# Redesigning a minibinder for a Flammeovirga HPt domain

The target was an HPt domain-containing protein from Flammeovirga.

Target sequence: MKPNFIKTYLTIPLLKMKIWEEIKTFAQEEYQQLSIIKCFQRDFYDLISEARGGITENNQTLLLQSLHTLKGIAGTIGATRLQFITKEAEGMARIDNAFIDEIEHCGKVSIDALNNHCG

Starting minibinder: SRRARERAREIIRETFGDSPEAGKLAYPMEVLLADIVDEYPNDPERRAREIAKLVAPMKPTVARKRAERAQ

Predicted complex (target, then binder):
């Protein structure tokens, strides 16, 4: 992991609250907010599993498609740090499972943060 | 369900168009729309009412953001 990446990555907040608050204007009930997060968590882990499969099978197209999709949904839900690390991964010449582990960790803490902003 | 998610994406396109502003709200709106589609498979009138209630708050917001981008 590059030194400049670490400094930038840690300064990016887990959530862009402007986005989550905008979501709440139509997802006004807690059960709706929880449903969004539950689906995001499921989709997140499916995409992580798909990305790891891309590495194992030497399938660069699948790997990059999985990361592209993850970057997109992270952005729409306000997981701005996760969005950043997936964007960085898309630009890397070689992505290994250690970097996917970092993305997975970021997603876990982002999902925890979202759950703390329901209600 | 996957079919409900596909239907939800169609509803978003029909309601908000194919604009960047619609894309920014797409995933969370898609999730909730799919929940409505799955919950009322045999009650199209109630399904339509629940869809309308969900999307109505964002219509002015999306329209305003489109106008701001066009300036």
């Amino acid at each position: 992991m590059k030194p400049n990446f670490i400094k930038t990555y840690l300064t990016i907040p887990l959530l862009k609250m402007k986005i989550w608050e905008e979501i709440k204007t139509f997802a006004q009930e807690e059960y709706q907010q929880l449903s969004i997060i539950k689906c995001f968590q499921r989709d997140f882990y499916d995409l992580i599993s798909e990305a790891r499969g891309g590495i194992t099978e030497n399938n660069q197209t699948l790997l990059l498609q999985s990361l592209h999709t993850l970057k997109g949904i992270a952005g729409t839900i306000g997981a701005t740090r996760l969005q950043f690390i997936t964007k960085e991964a898309e630009g890397m010449a070689r992505i290994d499972n250690a970097f996917i582990d970092e993305i997975e960790h970021c997603g876990k803490v982002s999902i925890d943060a979202l759950n703390n902003h329901c209600g | 369900s996957r079919r409900a998610r596909e239907r939800a994406r169609e509803i978003i396109r029909e309601t908000f168009g194919d604009s960047p502003e619609a894309g920014k709200l797409a995933y969370p709106m898609e999730v909730l729309l799919a929940d409505i589609v799955d919950e009322y498979p045999n009650d199209p009138e109630r399904r339509a009412r629940e869809i309308a209630k969900l999307v109505a708050p964002m219509k002015p917001t999306v329209a305003r953001k489109r106008a701001e981008r066009a300036q």

Every structure and binding outcome described here was predicted by computer, not measured.

## 1. L32Y

The first variant replaced L32, in the binder's second helix, which lay against the target's F26, A27, Q32 and I36. The replacement was predicted to diminish binding sharply.

Tyrosine hydrogen-bonded to Q32 and kept I36, but lost F26 and A27. Elsewhere, the binder's T61 gained a hydrogen bond to the target's T25, while the binder's Y27 lost its bonds to the backbone of target C39 and F40. The larger ring probably shifted the helix, and leucine stayed.

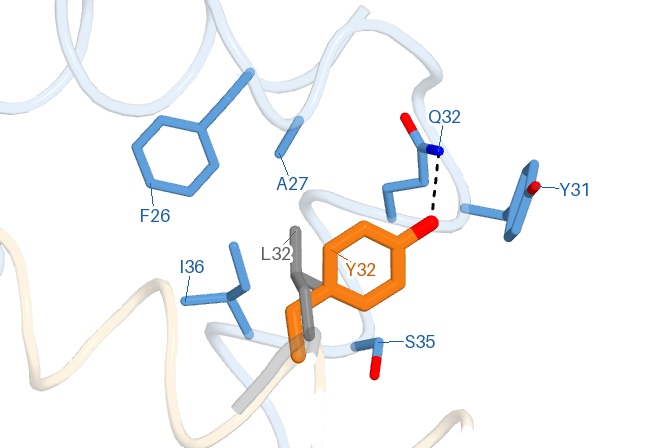
L32Y beside target F26, A27, Q32 and I36, with the old side chain gray, the new one orange and target residues blue. Dashes in these pictures mark polar contacts in a single prediction; only those that persist from model to model count as bonds in the text.

## 2. P28F

P28, also in the binder's second helix, sat among the target's hydrophobic I23, F26 and I36. With phenylalanine there, predicted binding fell steeply.

The new residue could not be placed reliably, so its contacts are unknown. The ring may have been too large for the space, and it was not kept.

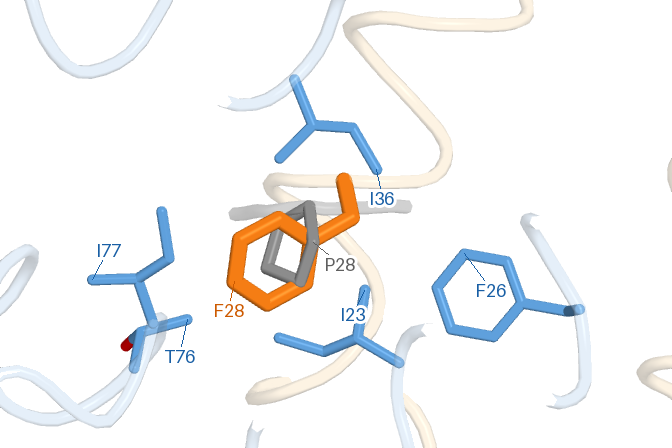
P28F with target I23, F26, I36, T76 and I77.

## 3. P28A

The same proline, nestled against target I23, F26 and I36, next became alanine. This was predicted to boost binding greatly, and the variant became the best design so far.

Alanine kept the same partners. The binder's L25 and P57 now met the target's F26, although its L54 drew away, and its T61 hydrogen-bonded to target T25. Alanine is small and, unlike proline, can donate a backbone hydrogen bond within a helix, which may have let the binder settle more comfortably around F26.

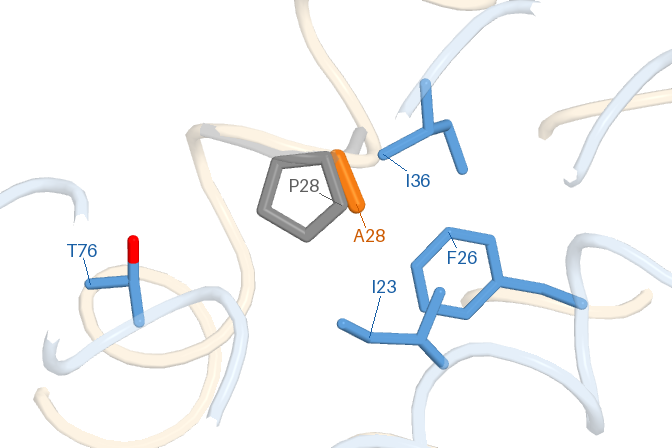
P28A with target I23, F26, I36 and T76.

## 4. P57L

In the binder's third helix, P57 rested on the target's F26. Leucine in its place gave a clear boost to predicted binding, making this variant, which also carried A28, the best design so far.

L57 held on to F26 and extended to Q28 in a neighboring target loop. The binder's K65 lost some packing against target E22 but kept their salt bridge. The longer side chain probably covered surface that proline could not reach.

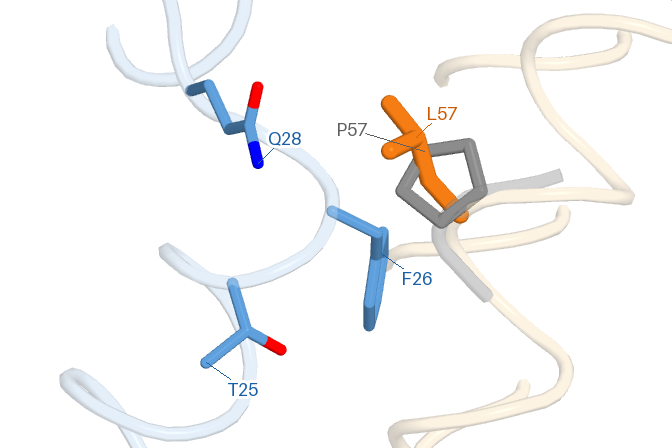
P57L with target T25, F26 and Q28.

## 5. L57R

The binder's new L57, in contact with target F26 and Q28, was exchanged for arginine. Predicted binding hardly moved, so leucine remained.

Arginine touched the same residues. Its hydrocarbon stem can stand in for leucine while its charged tip stays in water, suggesting that reach mattered more here than a wholly nonpolar side chain.

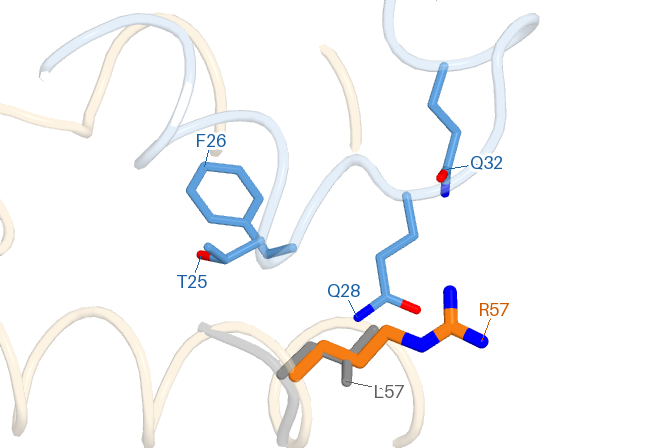
L57R with target T25, F26, Q28 and Q32.

## 6. A34S

A34, in the binder's second helix, had no lasting contact with the target. Serine was predicted to leave binding about the same and was not adopted.

It found no partner either, which probably explains the indifference. Elsewhere, the binder's R5 came near the target's like-charged R42, at no evident cost.

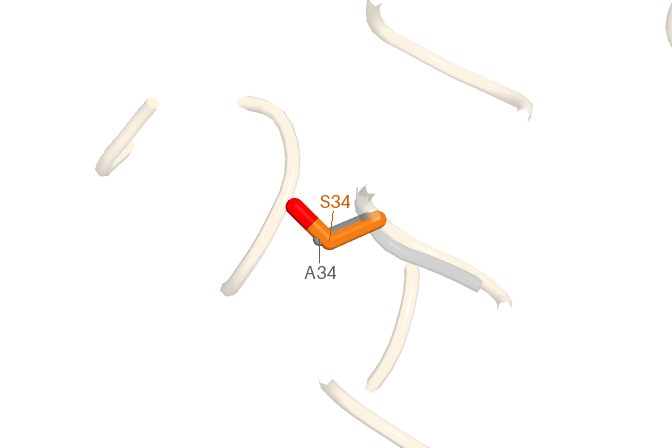
A34S, with no target residue close enough to be drawn.

## 7. L25T

The binder's L25, in the second helix, leaned on the target's F26. Replacing it with threonine was predicted to diminish binding severely, and leucine was retained.

Threonine only grazed the ring. Being shorter and partly polar, it probably left this hydrophobic surface poorly covered.

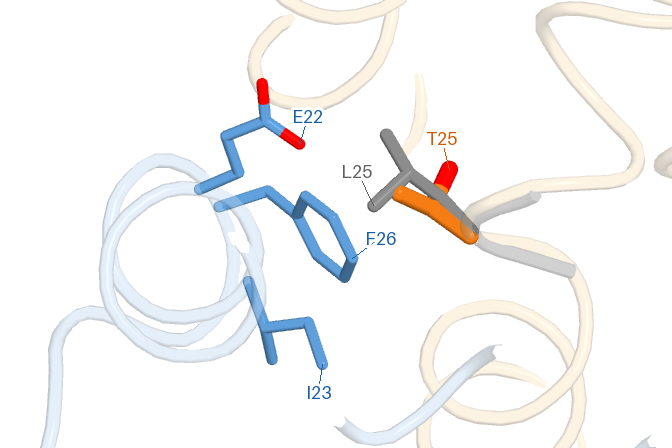
L25T with target E22, I23 and F26.

## 8. L54I

L54, in the binder's third helix, only brushed target F26 in the best design so far. Isoleucine made no real difference to predicted binding and was not carried forward.

It made glancing contact with the target's F26 and Q32, and the binder's K65 regained its packing against target E22. At the fringe of the interface, the shape of this side chain seemed to matter little.

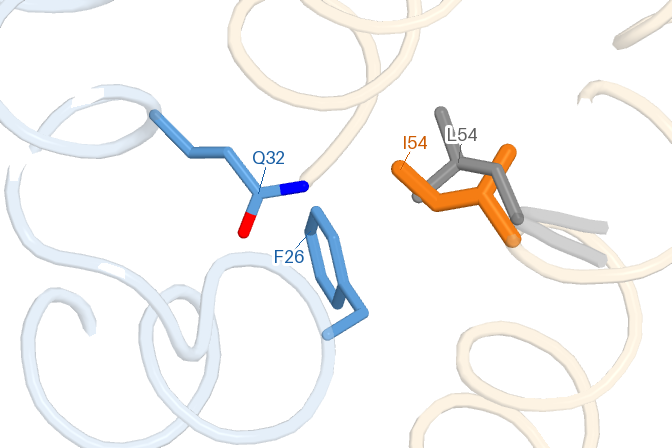
L54I with target F26 and Q32.

## 9. K24H

K24, in the binder's second helix, made faint contact with the target's T76. With histidine there, binding was predicted to hold steady, and lysine stayed.

Histidine's contact with T76 was just as faint. Neither side chain appeared to engage the target enough to matter.

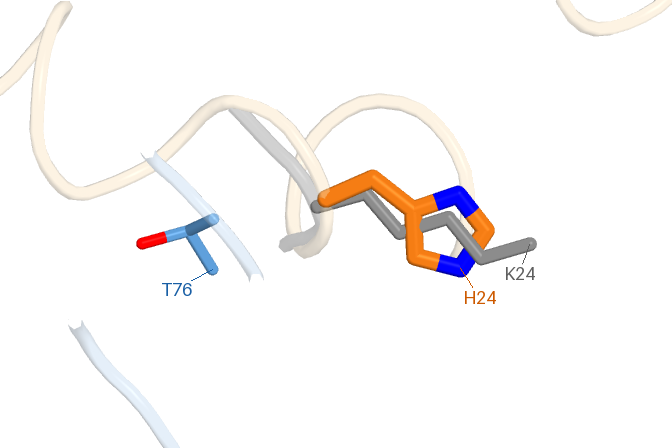
K24H with target T76.

## 10. D35R

D35, in the binder's second helix, formed a hydrogen bond with the target's S35. Reversing its charge with arginine left predicted binding essentially unchanged, so aspartate was kept.

Arginine gave up that bond and lay against the target's Y31 instead. The new contact may have offset the loss, or neither may have contributed much.

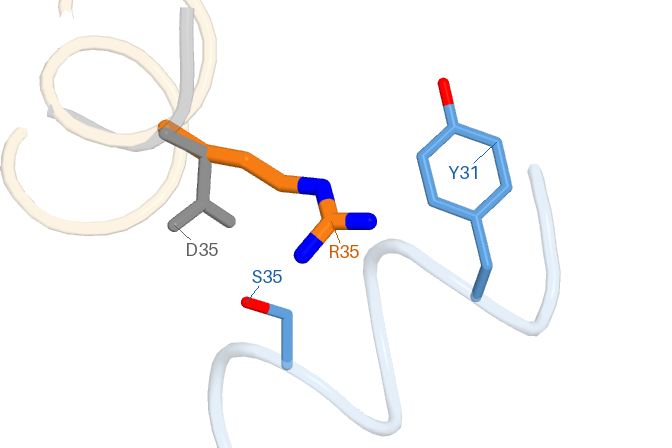
D35R with target Y31 and S35.

## 11. L25I

This variant returned to the binder's L25, which rested against target F26, and installed isoleucine. Predicted binding stayed level, and the best design so far stood.

Isoleucine preserved the F26 contact. The binder's L54 also met F26, its K65 lay against target E22, and its R5 approached target R42. Isoleucine branches near the backbone as threonine does, so threonine's trouble more likely came from its size and polarity than from branching.

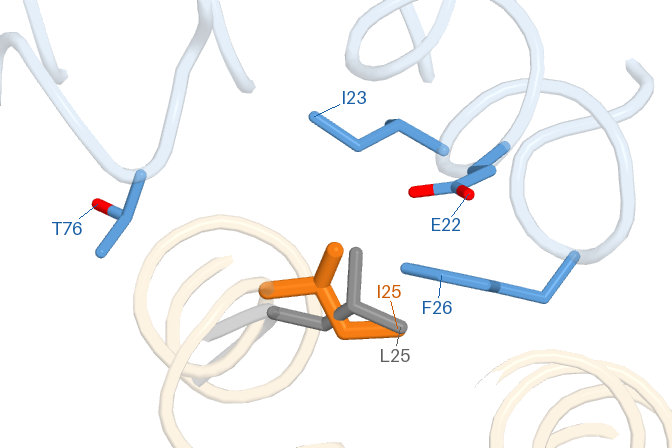
L25I with target E22, I23, F26 and T76.

## 12. E21D

The binder's E21, in the second helix, had no consistent partner on the target. Shortening it to aspartate was predicted to be neutral for binding, and glutamate remained.

Aspartate also stayed clear of the target, though the binder's K65 again nestled against target E22. Keeping the same charge away from the interface presumably changed little.

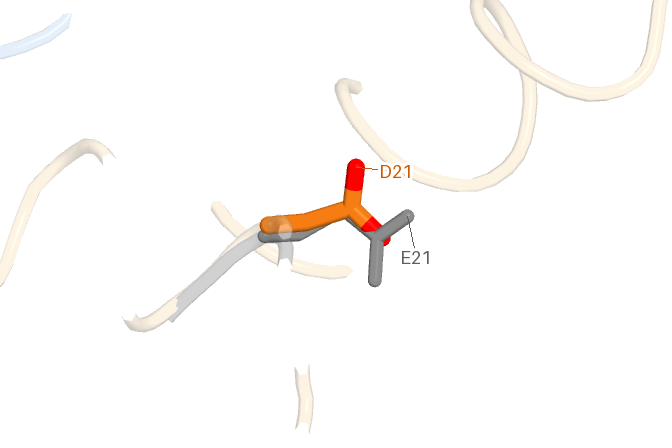
E21D, with no target residue near enough to be shown.

## 13. K24D

The binder's K24, which just skimmed target T76, was next replaced with aspartate. The predicted effect on binding was negligible, and the replacement was set aside.

Aspartate skimmed T76 too. With lysine, histidine and aspartate faring alike, charge seemed unimportant at this position.

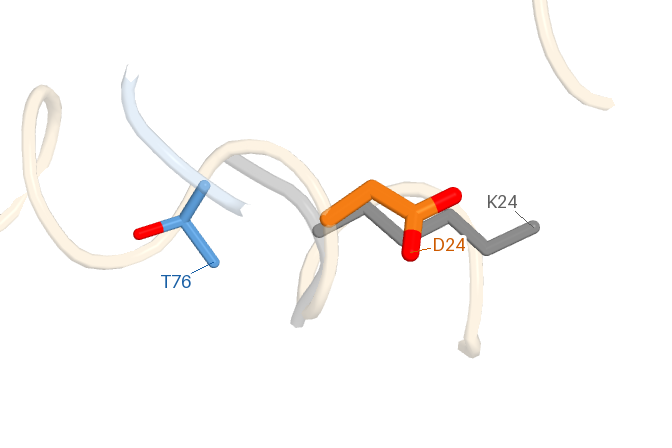
K24D with target T76.

## 14. T61D

T61, in the binder's third helix, hydrogen-bonded to the target's T25 and touched F26. Aspartate was predicted to diminish binding by a wide margin, so threonine stayed.

The hydrogen bond survived, but the F26 contact disappeared, as did a salt bridge between binder E68 and target K18. Threonine's methyl group probably suited the ring, whereas aspartate brought a negative charge near both that ring and the target's acidic E22.

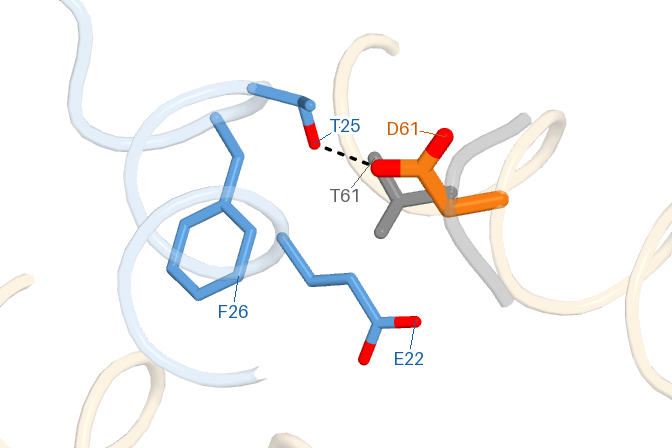
T61D with target E22, T25 and F26.

## 15. L25A

The binder's L25, part of the cover over target F26, was trimmed to alanine. Predicted binding was plainly diminished, and leucine was kept.

Alanine scarcely reached F26, supporting the idea that this position needed a large hydrophobic side chain. Threonine had fared worse still, perhaps because it also put a hydroxyl group in a nonpolar spot.

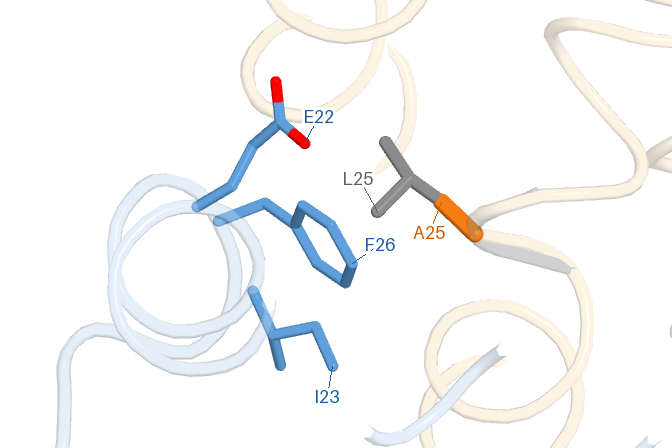
L25A with target E22, I23 and F26.

## 16. M29E

M29, in the binder's second helix, also lay against the target's F26. Glutamate there was predicted to diminish binding and was not adopted.

It still touched F26, and the binder's R64 gained a salt bridge to target E22. However, the binder's L25 lost F26, its T61 lost the hydrogen bond to target T25, and its K65 lost the salt bridge to E22. A charge within this hydrophobic cluster probably unsettled its neighbors.

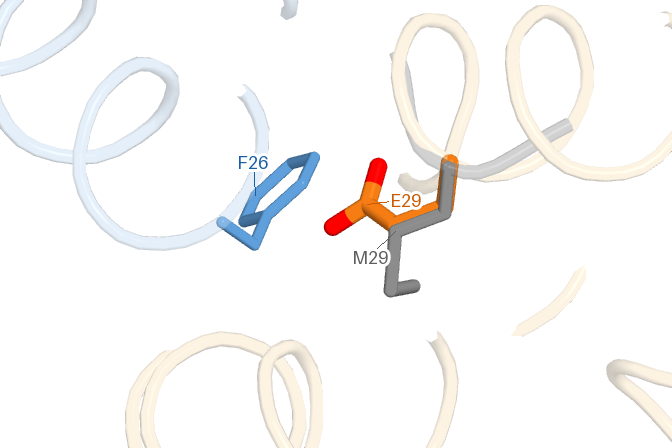
M29E with target F26.

## What this target wants from a binder

The best design overall came from variant 4 and carried P28A and P57L. It was predicted to bind far better than the starting design, with a confidently modelled interface.

Final sequence: SRRARERAREIIRETFGDSPEAGKLAYAMEVLLADIVDEYPNDPERRAREIAKLVALMKPTVARKRAERAQ

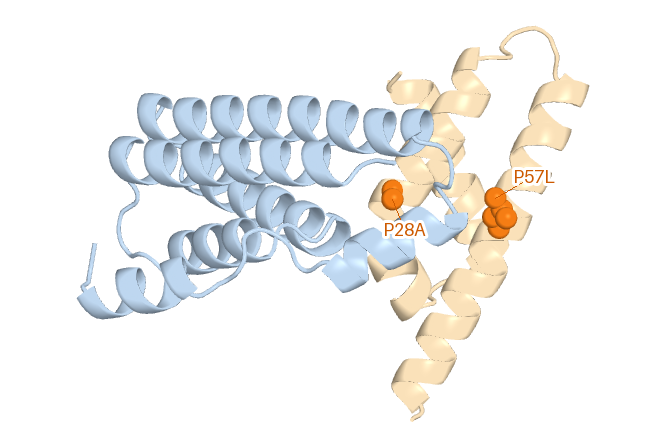
The whole final complex, with the target pale blue, the binder pale orange and the side chains that differ from the start as orange spheres.

The predictions favor a binder that surrounds the target's F26, here with L25, A28, M29, L32, L57, M58 and T61. On the binder, they favor leucine or isoleucine at 25, a small alanine at 28, methionine over glutamate at 29 and leucine over tyrosine at 32. Position 57 suits a side chain long enough to reach target Q28, whether leucine or arginine. Position 61 suits threonine, which both bonds to target T25 and touches F26.

Other modelled contacts were never tested by direct replacement. The binder's Y27 hydrogen-bonded to target D43 and the backbone of C39 and F40, and lay against F40 and I73, while the binder's V31 covered target I36 and C39. Salt bridges joined binder R5, K65 and E68 to target D43, E22 and K18, respectively.

Binder positions 21, 24, 34, 35 and 54 tolerated the replacements tried. The predictions argue against aromatic bulk at 28 or 32, short side chains at 25, and negative charge beside the target's F26 at 29 or 61.